Biochemist: The target is a bacterial addiction module antidote protein of the HigA family, and the binder is a nanobody.

Target sequence: MIRVPTHREPTHPGEMLLEEFLQPMDITQRELAAAIHVPYQRINELVNKKRGVTPSTALRLARFFGVSADFWLNLQMRWDLFKAE

Starting nanobody: EVQLVESGGGLVQPGGSLRLSCAASGRPISDLDTAWYRQAPGKGRELVAGIYGEDYLKYADSVKGRFTISRDNAKNTLYLQMNSLRPEDTAVYYCVAYVYRADPLDLVGVTLHRYWGQGTLVTVSS

Structure prediction before any mutation:
Amino acid sequence: MIRVPTHREPTHPGEMLLEEFLQPMDITQRELAAAIHVPYQRINELVNKKRGVTPSTALRLARFFGVSADFWLNLQMRWDLFKAE
Amino acid sequence: EVQLVESGGGLVQPGGSLRLSCAASGRPISDLDTAWYRQAPGKGRELVAGIYGEDYLKYADSVKGRFTISRDNAKNTLYLQMNSLRPEDTAVYYCVAYVYRADPLDLVGVTLHRYWGQGTLVTVSS
């Protein structure tokens, strides 16, 4: 039986958003969507890795959490590079 | 790097009011996501109210209509106005500020720092 991956998938921006931002601050996806003026489905799809973060969304997240837009875009770039390999 | 000091707790009768203050230093409170939590004896901490981003307000269902969170940026202070107090509001009240620190050596590295005050006791009793 062969198993054990030798390389880890990078953290998707949506996984980062849910686990390191929303959960520690007790903010729901619906509350975040309302607060940054995007449709709930956009946040839900991001968290479920069905959507990437765009520059527009990165800017909105940066203003809300106080982390640069570059942080979110670098997460997305790292994810995209991994998937292209 | 953020220090928070709560004040304004005390003993109050049911139906009474108190205003809690949380004086911040080290960073402008206008730049921070902030909240009030409370912890009743033998229970975990629970969110009471929060201010996130520029002006998004959140309240626990148990306090909606009775409590009001606000801040005064000139005084660098977060407030919780508590009206129509009930015995179940008895708890130690804590303010918290959230700061995300980017890792200078990792473009996707971030650490959440939670800065808590020491708490202020509110007792609601006849």

Where is the site?

Structural biologist: On a mostly helical surface, where the target's hydrophobic F21, M25, F64 and F71 are accompanied by charged D26, E31 and R78. All structures and binding outcomes here are computed, not measured. Numbering runs sequentially along each chain, without an antibody scheme.

Biochemist: Take K58R+Y100I. Binder K58 hydrogen-bonds to the target's D26 backbone and salt-bridges E31; binder Y100 bonds to the target's E20 backbone and touches F21, M25 and V67. Would this mutant beat the starting design, our incumbent?

Structural biologist: Probably not; it is predicted to fall short. R58 keeps lysine's contacts, but I100 loses target E20 and M25 while gaining F65, and binder D106 loses its salt bridge to target R78. Those losses may explain it.

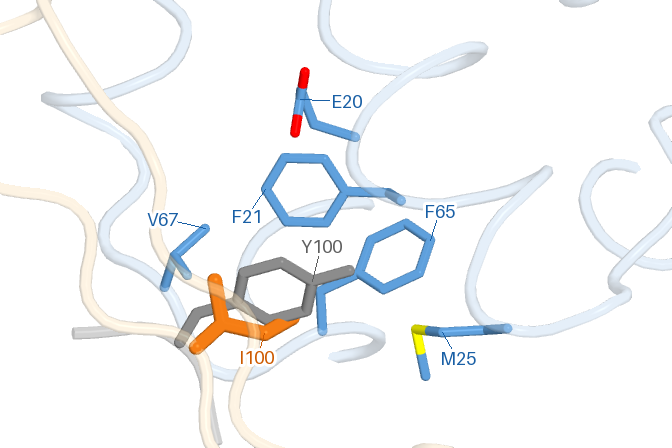
Y100I, with the old side chain gray, the new one orange, and target E20, F21, M25, F65 and V67 blue. Each close-up shows one of several predicted models, with close polar atoms joined by dashes; the text goes by what most predictions agree on, which may be fewer bonds.

Biochemist: Is G53I+K58Y likely to gain or lose affinity? Binder G53 grazes target R63 and F64, while K58 holds target D26 and E31.

Structural biologist: A large loss is predicted, with no reliable binding pose. Tyrosine cannot form the salt bridge, and isoleucine may crowd glycine's space.

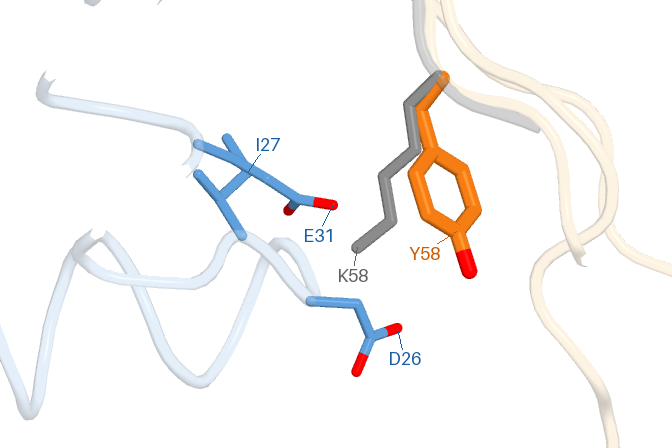
K58Y, overlaid on the earlier pose, with target D26, I27 and E31.

Biochemist: Your verdict on D55G+Y56W+Y100P+V108F: help, hindrance or neither? Binder D55 has no steady contact, Y56 touches target E31 and A35, Y100 spans target E20, F21, M25 and V67, and V108 meets target N74, L75 and R78.

Structural biologist: A predicted help, so this becomes the incumbent. W56 adds target F64, P100 retains V67, F108 lies against N74 and R78, and G55 stays free. The larger aromatics may bury more surface, though no edit is isolated.

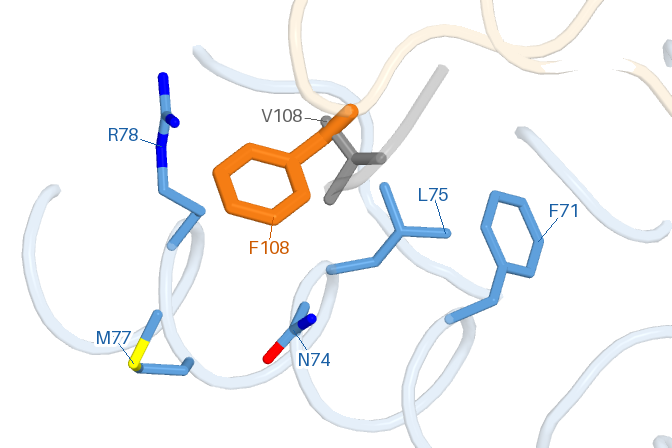
V108F with target F71, N74, L75, M77 and R78.

Biochemist: Would Y52F+W56M+P100Y+V110N beat that incumbent? Binder Y52 touches target M25, I27 and F64; W56 touches target E31, A35 and F64; P100 and V110 meet target V67 and F71, respectively.

Structural biologist: Probably not; weaker binding is expected. M56 and Y100 broaden their contacts, but F52 loses target F64, as does binder G53's backbone hydrogen bond. N110 still meets target F71, perhaps a poor partner for a polar amide.

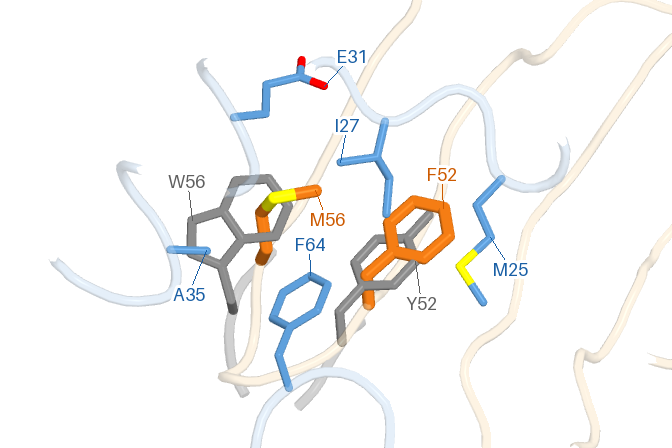
W56M and Y52F with target M25, I27, E31, A35 and F64.

Biochemist: Does I29V+Y52F+L105Y+R114K gain or lose affinity? Binder I29 and L105 lack steady contacts, Y52 covers target M25, I27 and F64, and R114 brushes target P24.

Structural biologist: Likely neither; predicted affinity holds, and the incumbent stays. F52 keeps tyrosine's partners, and K114 hydrogen-bonds to the target's P24 backbone. The hydroxyl at 52 seems dispensable here.

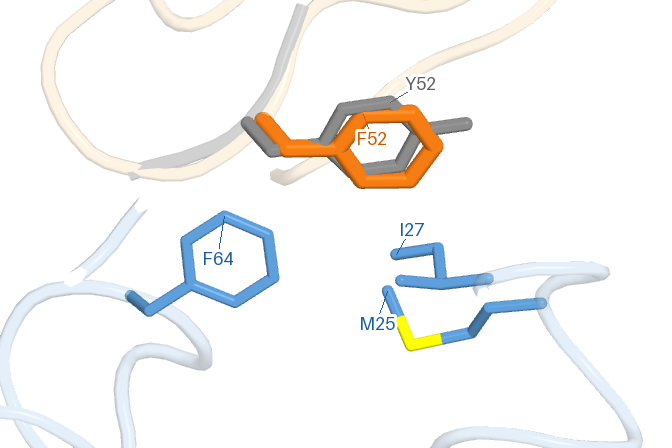
Y52F with target M25, I27 and F64.

Biochemist: Help, hindrance or neither for S30R+A102I+H113I+R114Q? Of these binder residues, R114 grazes target P24 and the rest lack steady contacts.

Structural biologist: A help, by prediction, and all are carried forward. I102 reaches target V67 and F71, and binder F108 adds target L75. The other edits make no new contacts, so better hydrophobic coverage is a plausible but unisolated cause.

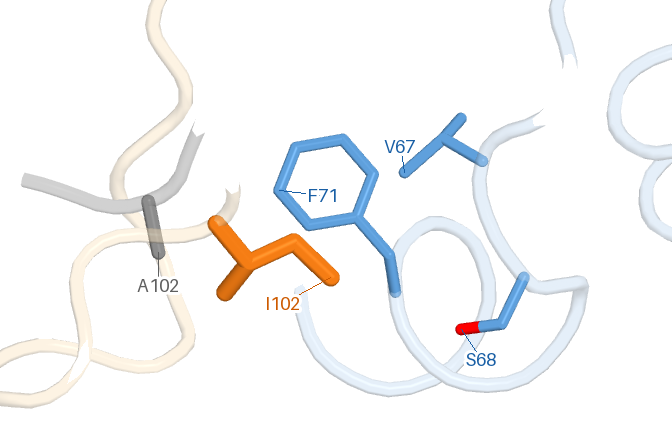
A102I with target V67, S68 and F71.

Biochemist: Would Y52M+G53Y+P100F+F108E outdo the incumbent? Binder Y52 covers target M25, I27 and F64, and G53 bonds to that F64's backbone. P100 now touches target F21, G66 and V67, and F108 target N74, L75 and R78.

Structural biologist: Probably not; it is predicted to fall far short. E108 gains a salt bridge to target R78 and hydrogen bonding to T11, and M52 and F100 reach target F65, but Y53 loses the backbone bond. The new contacts apparently cannot repay losing that bond and the rings at 52 and 108.

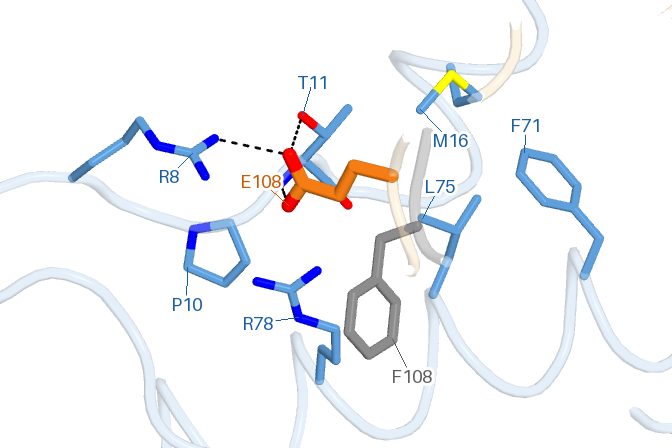
F108E with target T11, F71, L75 and R78.

Biochemist: Gain or loss for Y98D+V110A? Binder Y98 rests on target M25, and V110 on target M16, F21 and F71.

Structural biologist: A large predicted loss, without a dependable pose. Both side chains shrink, and aspartate brings charge beside methionine, probably undermining the hydrophobic interface.

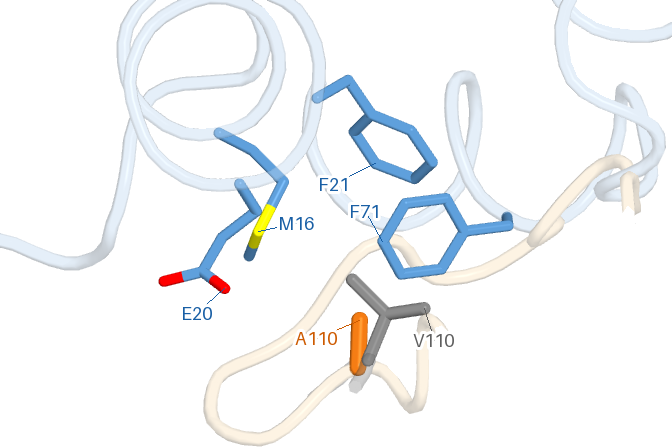
V110A, overlaid on the earlier pose, with target M16, E20, F21 and F71.

Biochemist: What is your verdict on Y52S+Y98R? Both binder tyrosines touch target M25, and Y52 also meets target I27 and F64.

Structural biologist: A severe hindrance is expected, and the mutant cannot be placed reliably. Removing both rings presumably strips away much of the packing around target M25.

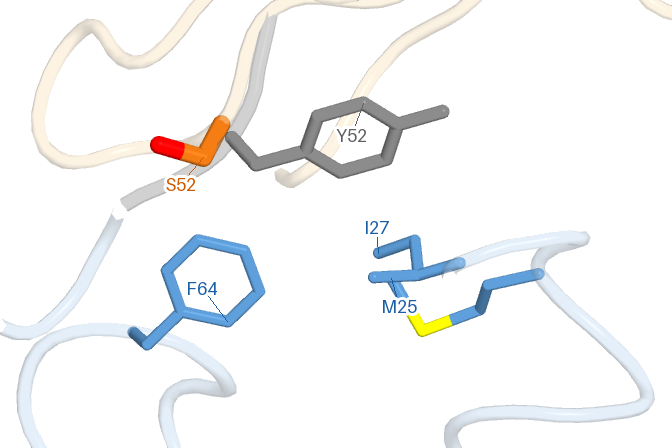
Y52S, overlaid on the earlier pose, with target M25, I27 and F64.

Biochemist: If built, would Y52V+F108L beat the incumbent? Binder Y52 contacts target M25, I27 and F64; F108 contacts target N74, L75 and R78.

Structural biologist: Probably not; modelled binding is far weaker. L108 keeps the same partners, and V52 merely cedes target I27 to binder W56. The contacts hardly explain such a drop; broad aromatic faces may fit better than branched side chains.

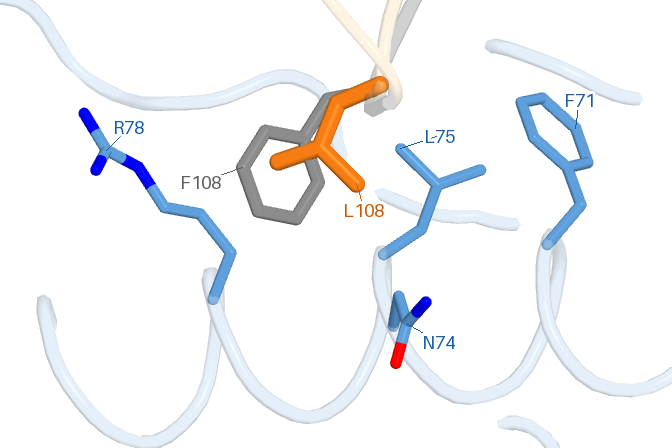
F108L with target F71, N74, L75 and R78.

Biochemist: Should K58H+P100Q gain or lose affinity? Binder K58 engages target D26 and E31, and P100 target F21, G66 and V67.

Structural biologist: It is predicted to lose heavily, with no trustworthy pose. Histidine is shorter and mostly neutral, so the salt bridge probably goes, while glutamine may loosen the loop.

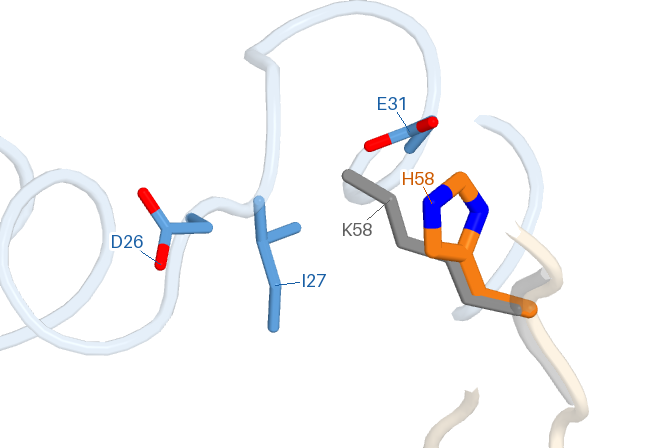
K58H, overlaid on the earlier pose, with target D26, I27 and E31.

Biochemist: Does Y98A+I102F+L107I+L112Y help, hinder or neither? Binder Y98 touches target M25, I102 target V67 and F71, and L112 target F21 and M25; L107 skims target F71.

Structural biologist: A major hindrance in the prediction, which leaves the pose uncertain. Alanine may open a cavity while the new rings crowd their neighbours, but the effects cannot be separated.

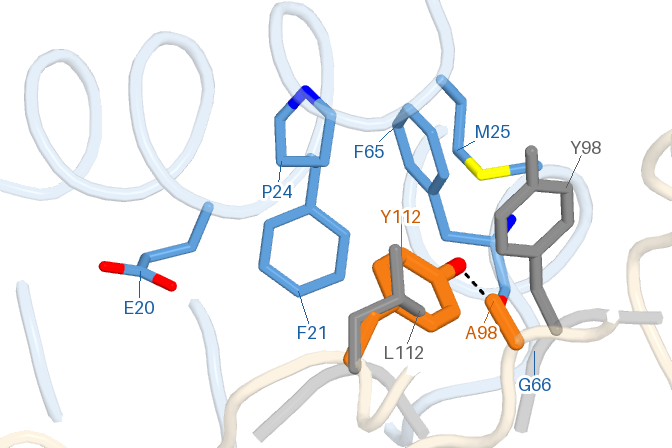
L112Y and Y98A with target F21, P24, M25 and F65.

Biochemist: Would K58H+F108D bind better than the incumbent? Binder K58 holds target D26 and E31, and F108 lies along target N74, L75 and R78.

Structural biologist: Probably not; it is computed to be far worse, with no settled pose. Histidine again threatens the salt bridge, and aspartate likely cannot replace the ring's packing.

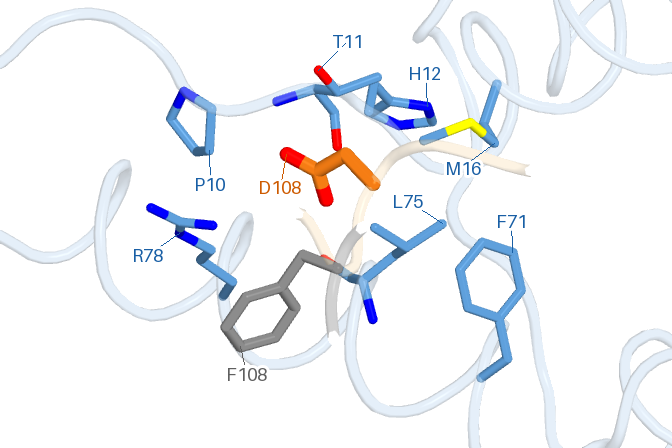
F108D, overlaid on the earlier pose, with target T11, F71, L75 and R78.

Biochemist: Is affinity likely to rise or fall with L107P+G109K? Both binder residues only brush target F71.

Structural biologist: It is predicted to rise, making this the incumbent. P107 and K109 still only brush that ring, so contacts don't explain the gain. Adding proline and removing glycine might stiffen CDR3 in a useful shape.

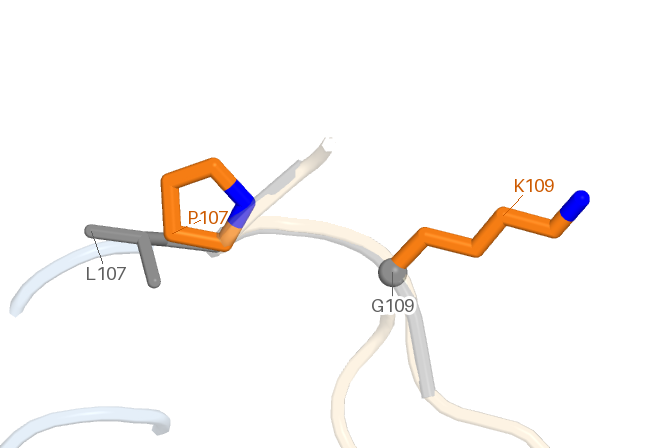
L107P and G109K, with no target residue near enough to draw.

Biochemist: How do you judge Y52T+F108Y+V110T+T111R? Binder Y52 meets target M25, I27 and F64; F108 target N74, L75 and R78; and V110 target M16, F21 and F71. T111 grazes target E20.

Structural biologist: A large predicted hindrance, lacking a credible pose. Losing the ring at 52 and adding polarity against hydrophobic surface could both contribute.

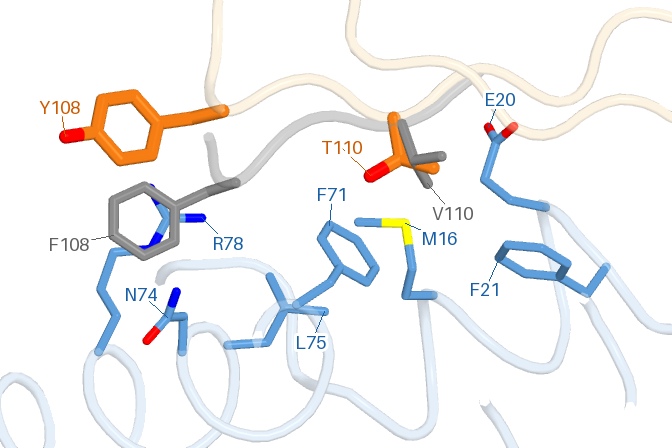
F108Y and V110T, overlaid on the earlier pose, with target M16, F21, F71, N74, L75 and R78.

Biochemist: Would D33N+E54D beat the incumbent? Binder D33 touches target M25, and E54 skims target R63.

Structural biologist: Probably not; they are predicted to be even, so the incumbent stays. D54 settles against target R63, and N33 hydrogen-bonds to the target's F64 backbone while binder G53 stops doing so, possibly an even trade.

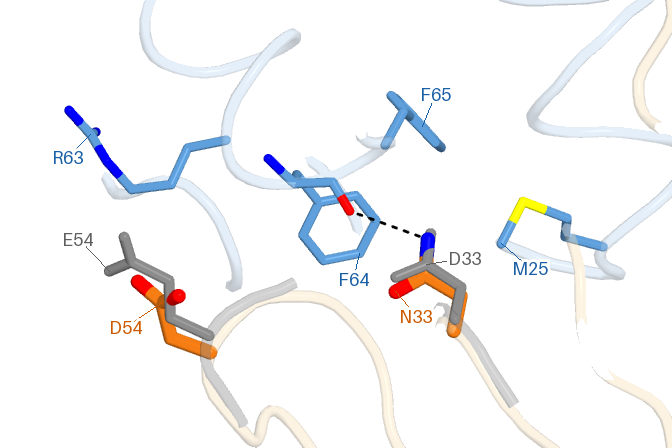
D33N and E54D with target M25, R63, F64 and F65.

Biochemist: Which design is best overall?

Structural biologist: The one carrying S30R+D55G+Y56W+Y100P+A102I+L107P+V108F+G109K+H113I+R114Q. It is predicted to bind far better than the start, with a confidently modelled interface.

Final sequence: EVQLVESGGGLVQPGGSLRLSCAASGRPIRDLDTAWYRQAPGKGRELVAGIYGEGWLKYADSVKGRFTISRDNAKNTLYLQMNSLRPEDTAVYYCVAYVPRIDPLDPFKVTLIQYWGQGTLVTVSS

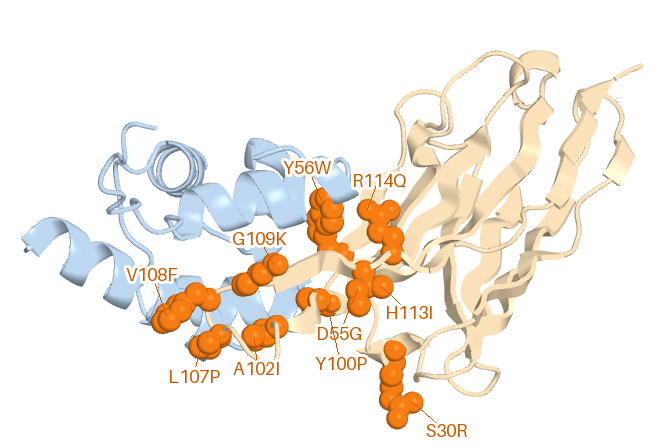
The final complex, target pale blue and binder pale orange, with side chains that differ from the start as orange spheres.

Biochemist: So what does this target want from a binder?

Structural biologist: The predictions favor aromatics at binder 52, 56 and 98, over the target's M25, I27 and F64 region, and phenylalanine at 108 against target N74, L75 and R78. Nonpolar binder P100, I102, V110 and L112 suit the patch around target F21, V67 and F71. Polar anchors complete the interface: binder Y37 to target D26, K58 to target D26 and E31, and G53 to the target's F64 backbone.

Because edits come in groups, single-position lessons remain inferences. Still, the predictions argue against removing the rings at 52, 98 or 108, replacing K58, enlarging G53, or making 110 smaller or polar, and they do not reward giving up packing for a new salt bridge.